User: The target is a sigma-E family RNA polymerase sigma-70 factor from Nakamurella: MEFEQFLDSELDALARYARAISGDREQAHDILAEAMIKTQKAWPRINHAENPVAYVRRIITNTLISQQRSWVSRHIFTTRTGELPDTAVAAGSATLETRDELDQRLRTLAPRQRAALVLRYYLDLDDEAIAAELQCSVSSVRSYISRGLSALRITYDRQDEHHG

The starting nanobody, numbered sequentially along its chain: QVQLVESGGGLVQAGGSLRLSCAASGFTSSDRATWWYRQAPGKEREWVAAILASGGPTWYADSVKGRFTISRDNAKNTVYLQMNSLKPEDTAVYYCNVLAELPGGRYRSYWGQGTQVTVSA

Predicted complex (target, then binder):
């Protein structure tokens, strides 16, 4: 398969993945763009992989992790901005989380926790598939998911329990 | 409708320079990562240079590093590829490609039709 044909069929899904794991639209665009450069350069290898889409998702995830380290370093030294954007939630779903609202909450997680949750709940991958994709052990996947869910519940539990 | 139009190609002597432009129109945002690719007759398409939407980091293929410079002018919705010290092996059709975000959080890749660059010995 040629790289252009791969993009024609998969770009939209890969972009949704990048947006989900980054939680920031502008950062997601840059991560996706950098990942596509890496994918193009390695295309002969990726095209022969058993699952090229999973390989490219891994490139996206690693790009985020690398950029997140740099971002945290700069952010720790340079900002005390206290204000997250006030998000008007789009009406519609009976669930609390619109895709945008959930993406914002996922942004508070460590990159591997976030990637594991996105792979589990947006893409319905099982533990073994997530482990292969993140190149870690199944026990690490379970830990990332458990800690990620706990962090999200702690935020909800404090708000729900105390302010009635 | 969204369009990408490359321009600035032509015939040039080895050692010469050209500046390619990729003008974008019909997009709702200037936030677009942009790539330059090239394809010589009988060869695979080759990535050349990239610039992120933020205008921050730039990347170059090893074969053009130090000779080509990518830049953007967001006010004109245009990305440039300044090509210096051109060589006959730079002869190709040059394409720009952008990654754009559409309403609803979707992304789409757009390609121009290409501009021919010919470098004579």
């Amino acid at each position: 398969m040629e790289f252009e044909q791969f993009l024609d069929s998969e770009l939209d899904a890969l972009a949704r993945y990048a947006r989900a794991i980054s939680g920031d639209r502008e950062q997601a665009h840059d991560i996706l763009a950098e990942a596509m450069i890496k994918t193009q350069k390695a295309w002969p290898r990726i095209n022969h992989a058993e699952n090229p889409v999973a390989y490219v998702r891994r490139i996206i995830t690693n790009t985020l992790i690398s950029q997140q380290r740099s971002w945290v370093s700069r952010h720790i030294f340079t900002t005390r901005t206290g204000e997250l954007p006030d998000t008007a939630v789009a009406a519609g779903s009976a669930t609390l989380e619109t895709r945008d609202e959930l993406d914002q909450r996922l942004r508070t997680l460590a990159p591997r926790q976030r990637a594991a949750l996105v792979l589990r709940y947006y893409l319905d991958l099982d533990d073994e598939a997530i482990a292969a994709e993140l190149q870690c052990s199944v026990s690490s996947v379970r830990s990332y998911i458990s800690r990620g869910l706990s962090a999200l519940r702690i935020t909800y539990d404090r708000q729900d329990e105390h302010h009635g | 409708q969204v369009q990408l139009v490359e321009s600035g190609g032509g015939l040039v002597q080895a050692g010469g320079s050209l500046r390619l432009s990729c003008a974008a129109s019909g997009f709702t945002s200037s936030d677009r990562a942009t790539w330059w690719y090239r394809q010589a007759p009988g060869k695979e398409r080759e990535w050349v240079a990239a610039i992120l939407a933020s205008g921050g980091p730039t990347w170059y293929a090893d074969s053009v590093k130090g000779r080509f410079t990518i830049s953007r002018d967001n006010a004109k919705n245009t990305v440039y590829l300044q090509m210096n010290s051109l060589k006959p092996e730079d002869t190709a059709v040059y394409y720009c490609n952008v990654l754009a975000e559409l309403p609803g959080g979707r992304y789409r890749s757009y390609w121009g039709q290409g501009t021919q660059v010919t470098v004579s010995a």

Reply: All structures and binding outcomes here are computed, not measured.

User: What does Ser54Glu/Leu99Phe do? In CDR2, Ser54 hydrogen-bonds to target Asp30; in CDR3, Leu99 contacts target Leu11, His29, Leu32 and Ala33.

Reply: The pair is expected to reduce affinity, and no reliable binding arrangement emerges. Glutamate might repel Asp30, or phenylalanine might crowd its neighbors, but their effects cannot be separated.

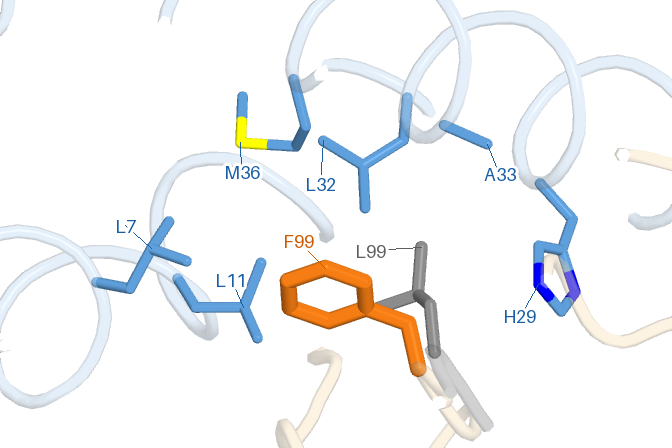
Leu99Phe is overlaid on the earlier pose near target Leu11, Leu32 and Ala33, with the old side chain gray, the new orange and target residues blue. These views use one predicted model apiece and draw its polar contacts as dashes; only those that persist from model to model count as bonds in the text.

User: And Asp31Phe/Arg106Lys? CDR1's Asp31 pairs with target Arg25, lies near Glu26 and bonds to His29 through its backbone. CDR3's Arg106 grazes target Asp12.

Reply: This design is expected to enhance affinity and becomes the running best. Phe31 makes no lasting contact, Lys106 rests against Asp12, and binder Arg32 gains a salt bridge to Glu26. Removing a negative charge near Glu26 may help, though neither substitution is tested alone.

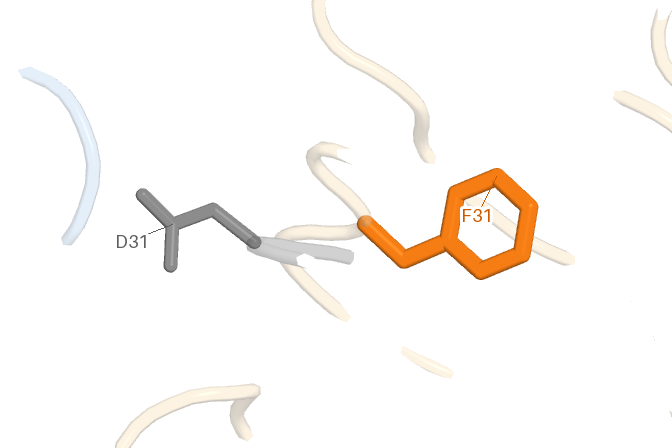
Asp31Phe is shown with the old binder overlaid on the new pose and no target residue close enough to draw.

User: What about Arg32Glu/Gly56Asp? Arg32 bridges to target Glu26 and bonds to His29, while CDR2's Gly56 has no steady partner.

Reply: Affinity is expected to fall. Glu32 still touches His29 but loses the bridge and sits near target Asp30; Asp56 finds no partner. This acidic patch probably disfavors added negative charge.

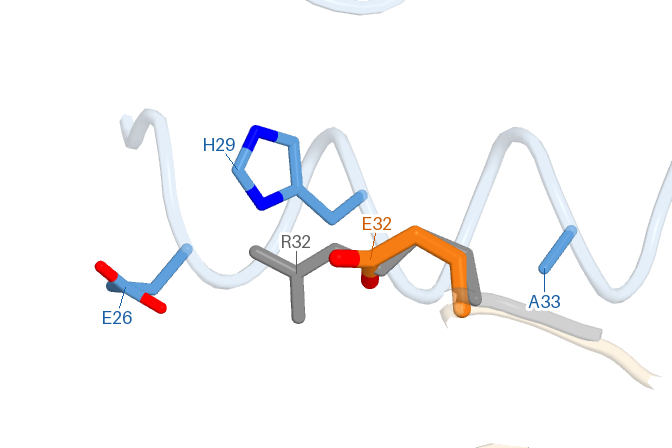
Arg32Glu is shown with target Glu26, His29 and Ala33.

User: How does Gly55Arg/Pro57Lys fare? Neither CDR2 residue holds a contact with the target.

Reply: Together they are expected to enhance affinity, making this the running best. Arg55 forms salt bridges with target Asp30 and Glu34, Lys57 with Glu34, and binder Ser54 regains its bond to Asp30. Long, positive side chains appear to complement these carboxylates.

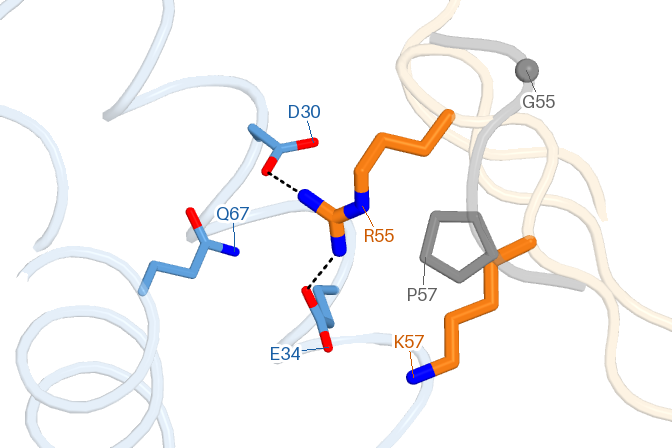
Gly55Arg/Pro57Lys is shown with target Asp30, Glu34 and Gln67.

User: What of Gly104Tyr/Tyr107Gln in CDR3? Gly104 has no stable contact; Tyr107 lies against target Leu11, Ala15, His29 and Leu32, hydrogen-bonding to His29.

Reply: The design is expected to reduce affinity. Tyr104 engages nothing, and Gln107 keeps only the two leucines. Glutamine probably covers this largely nonpolar patch less well than an aromatic ring.

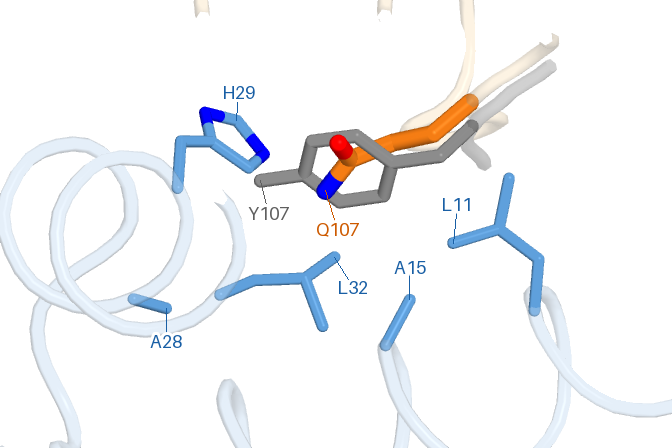
Tyr107Gln is shown with target Leu11, Ala15, His29 and Leu32.

User: And Ser109Arg? This CDR3 serine just brushes target Leu7.

Reply: On its own, it is expected to enhance affinity, and it joins the running best. Arg109 packs against Leu7 and forms a salt bridge with target Glu4, although binder Leu99 leaves target Leu11. Arginine likely suits the spot by combining a hydrocarbon stem with a charged tip.

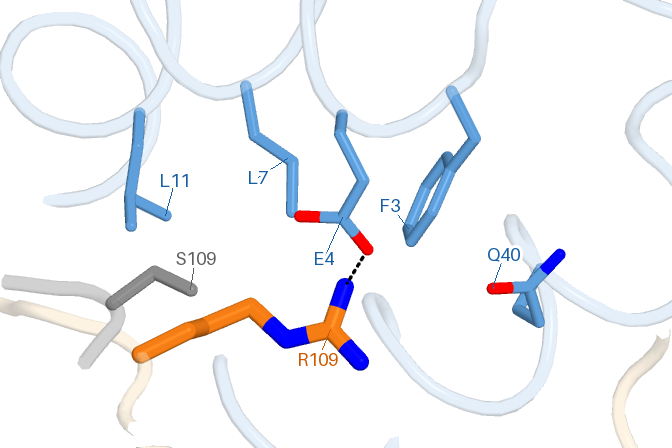
Ser109Arg is shown with target Glu4, Leu7 and Leu11.

User: What happens with Arg32Tyr/Lys57Pro? Arg32 pairs with target Glu26 and touches His29; Lys57 pairs with target Glu34.

Reply: A large reduction in affinity is expected. Tyr32 keeps His29, Pro57 loses contact, and the binder shifts position. Losing both salt bridges is the likely cause, despite a new one between binder Glu101 and target Arg19.

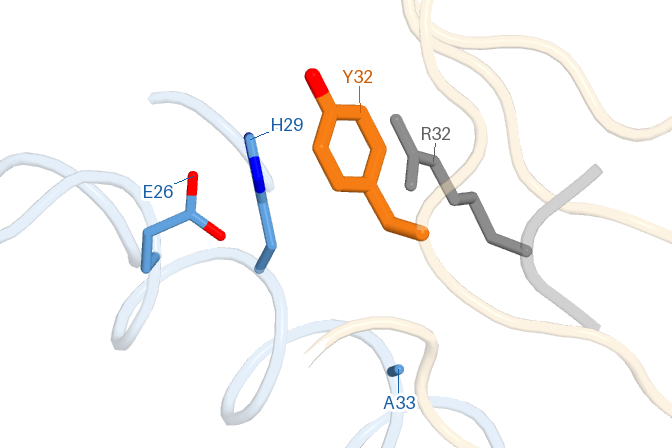
Arg32Tyr is shown with target Glu26, His29 and Ala33.

User: How about Leu52Asn/Arg109Thr? CDR2's Leu52 sits against target Ala33, Glu34 and Ile37, and Arg109 engages target Glu4 and Leu7.

Reply: These substitutions are expected to reduce affinity. Asn52 trades its packing for a hydrogen bond to target Asp30, while Thr109 only skims target Leu7 and Leu11. Binder Arg55 also loses its bridge to Glu34. One new hydrogen bond probably cannot repay those losses.

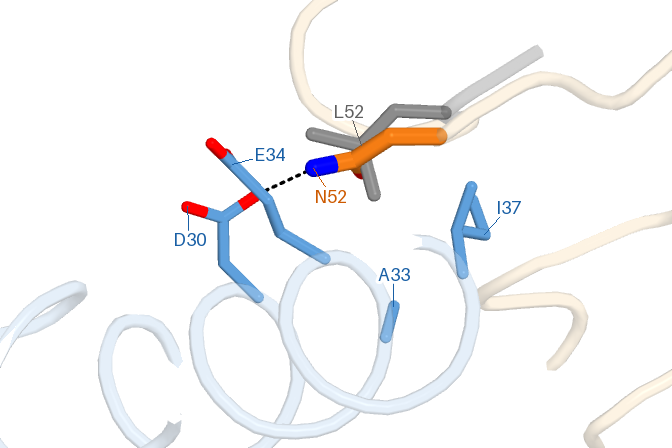
Leu52Asn is shown with target Asp30, Ala33, Glu34 and Ile37.

User: What about Ile51Leu? This CDR2 residue makes only marginal contact with target Ile37.

Reply: Affinity is expected to stay about the same, so Ile51 remains. Leucine is equally peripheral, which probably explains the tolerance. A new contact between binder Arg55 and target Gln67 brings no evident benefit.

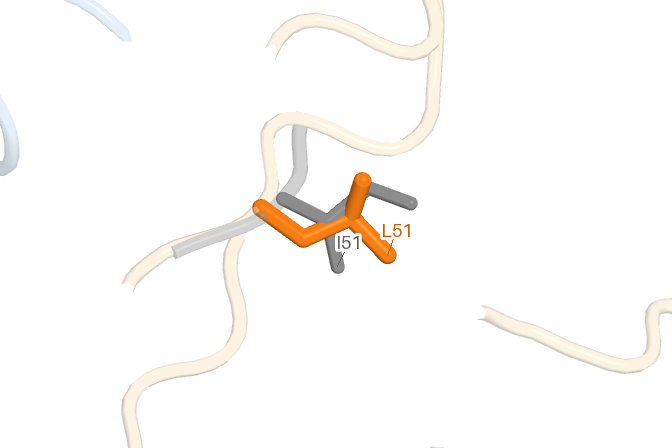
Ile51Leu is shown with no target residue close enough to draw.

User: And Arg32Tyr/Arg109Ile? The arginines bridge to target Glu26 and Glu4 and touch His29 and Leu7, respectively.

Reply: This pair is expected to reduce affinity sharply. Tyr32 hydrogen-bonds to His29 and Ile109 packs against target Leu7 and Leu11, but neither can form a salt bridge. Charge seems important at one or both positions, even though binder Arg45 picks up Glu4.

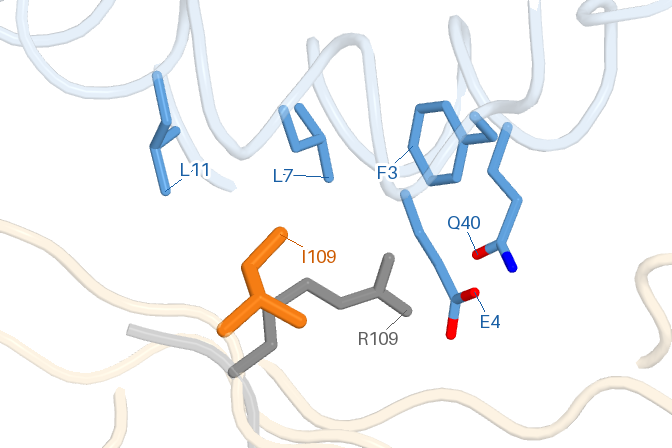
Arg109Ile is shown with target Glu4, Leu7 and Leu11.

User: What does Trp35Tyr/Ser54Asn do? CDR1's Trp35 covers target Met36 and Ile37, and Ser54 bonds to target Asp30.

Reply: Lower affinity is expected. Tyr35 keeps Ile37 and bonds to the backbone of target Ala33, but loses Met36. Asn54 bonds to target Glu26 instead of Asp30. The smaller ring may cover the hydrophobic surface less well, though either substitution could be responsible.

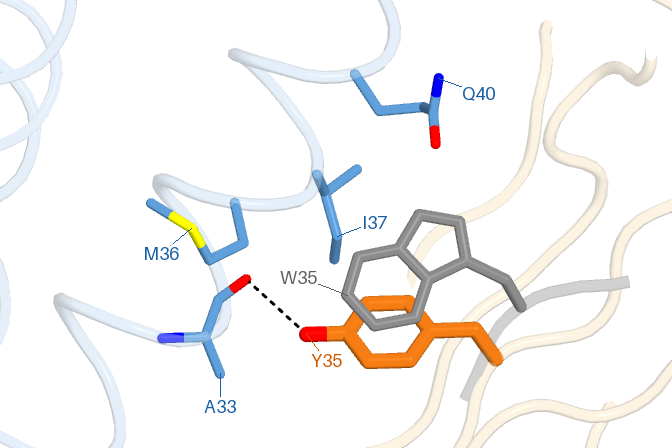
Trp35Tyr is shown with target Ala33, Met36 and Ile37.

User: How does Ser54Asn/Arg109Ile compare? Ser54 holds target Asp30, while Arg109 holds target Glu4 and Leu7.

Reply: It is expected to reduce affinity greatly. Asn54 keeps the Asp30 bond and Ile109 contacts target Leu7 and Leu11, but the Glu4 bridge disappears. The binder moves, its Trp35 leaving target Met36 and its Tyr37 losing a hydrogen bond to target Gln40. This again suggests that nonpolar packing cannot replace the charge at 109.

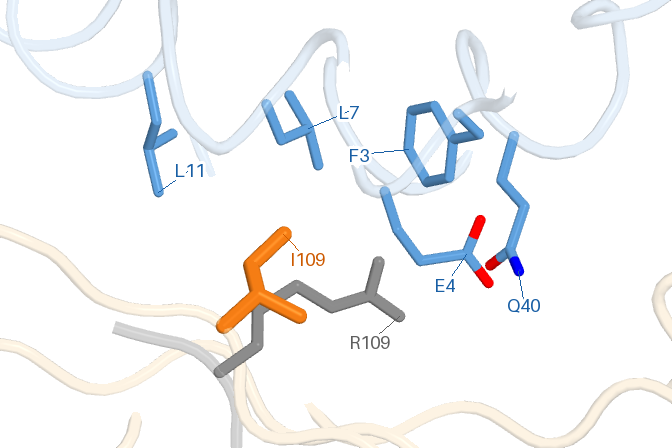
Arg109Ile is shown with target Phe3, Glu4, Leu7 and Leu11.

User: What about Leu99Ile? In the running best, Leu99 rests on target Ala33.

Reply: Even this conservative substitution is expected to reduce affinity. Ile99 contacts target Leu11 instead, binder Arg55 loses its bridge to target Asp30, and binder Glu101 loses packing against target His29. Branching nearer the backbone may alter how the loop sits, suggesting that shape matters here.

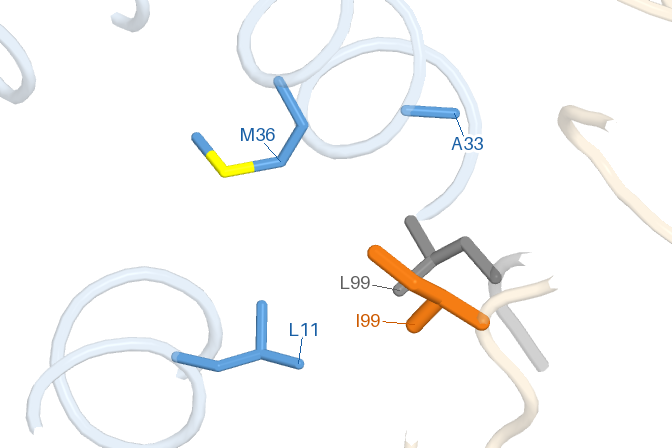
Leu99Ile is shown with target Leu11, Ala33 and Met36.

User: And Lys106Ser/Tyr107Asp? Lys106 now only grazes target Asp12; Tyr107 spans target Leu11, Ala15, His29 and Leu32.

Reply: Affinity is expected to drop steeply. Ser106 has no steady partner. Asp107 keeps the His29 hydrogen bond and Leu32 contact but loses Leu11 and Ala15. A short, charged side chain probably fits this nonpolar patch poorly, though the lost lysine may contribute.

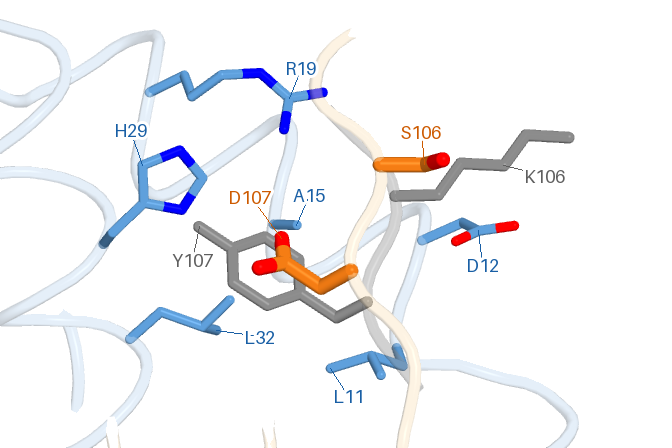
Lys106Ser/Tyr107Asp is shown with target Leu11, Asp12, Ala15, His29 and Leu32.

User: What of Ser54Tyr/Lys106Ile? Ser54 hydrogen-bonds to target Asp30, and Lys106 lightly touches target Asp12.

Reply: The combination is expected to reduce affinity. Tyr54 leans on Asp30 without the hydrogen bond, and Ile106 makes no lasting contact. Losing that bond, or a positive charge near Asp12, could explain it.

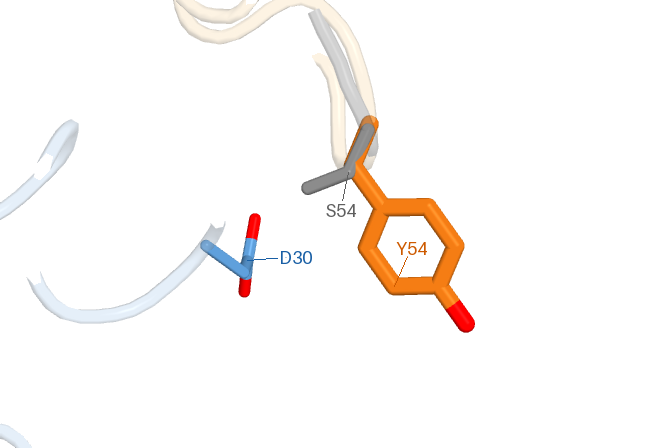
Ser54Tyr is shown with target Asp30.

User: Which design is best overall?

Reply: The one carrying Asp31Phe/Gly55Arg/Pro57Lys/Arg106Lys/Ser109Arg. It is expected to enhance affinity greatly over the start, with moderate confidence in the modelled interface.

Its sequence is: QVQLVESGGGLVQAGGSLRLSCAASGFTSSFRATWWYRQAPGKEREWVAAILASRGKTWYADSVKGRFTISRDNAKNTVYLQMNSLKPEDTAVYYCNVLAELPGGKYRRYWGQGTQVTVSA

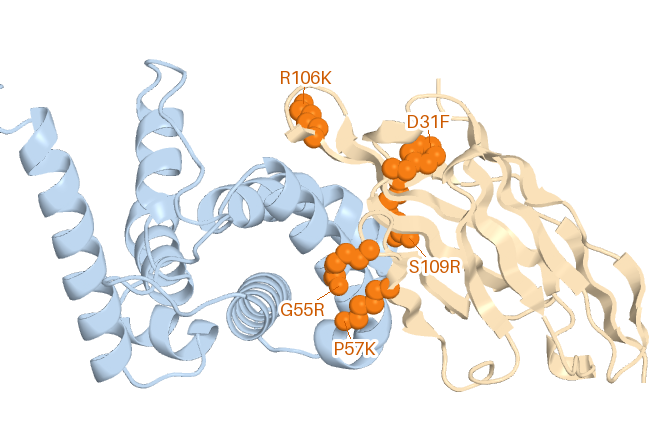
The final complex shows the target pale blue, the binder pale orange and side chains differing from the start as orange spheres.

User: What does this target want from a binder?

Reply: The predictions favor positive charges around a hydrophobic center. Binder Arg32 meets target Glu26, Arg55 and Lys57 meet the Asp30 and Glu34 patch, and Arg109 meets Glu4. Of these gains and pairings, only Arg109's benefit is isolated by a single substitution.

In the center, they favor large aromatics and leucines: binder Trp35, Leu52 and Trp59 around target Ile37, Leu99 on target Ala33, and Tyr107 across target Leu11, Ala15, His29 and Leu32. Small, polar Ser54 suits target Asp30, and binder framework residues Tyr37 and Trp47 add contacts at target Gln40.

The predictions disfavor acidic residues facing the target's carboxylates, neutral replacements for the bridging residues, isoleucine at binder position 99, and smaller polar side chains at 52 or 107, though most of these lessons rest on paired substitutions.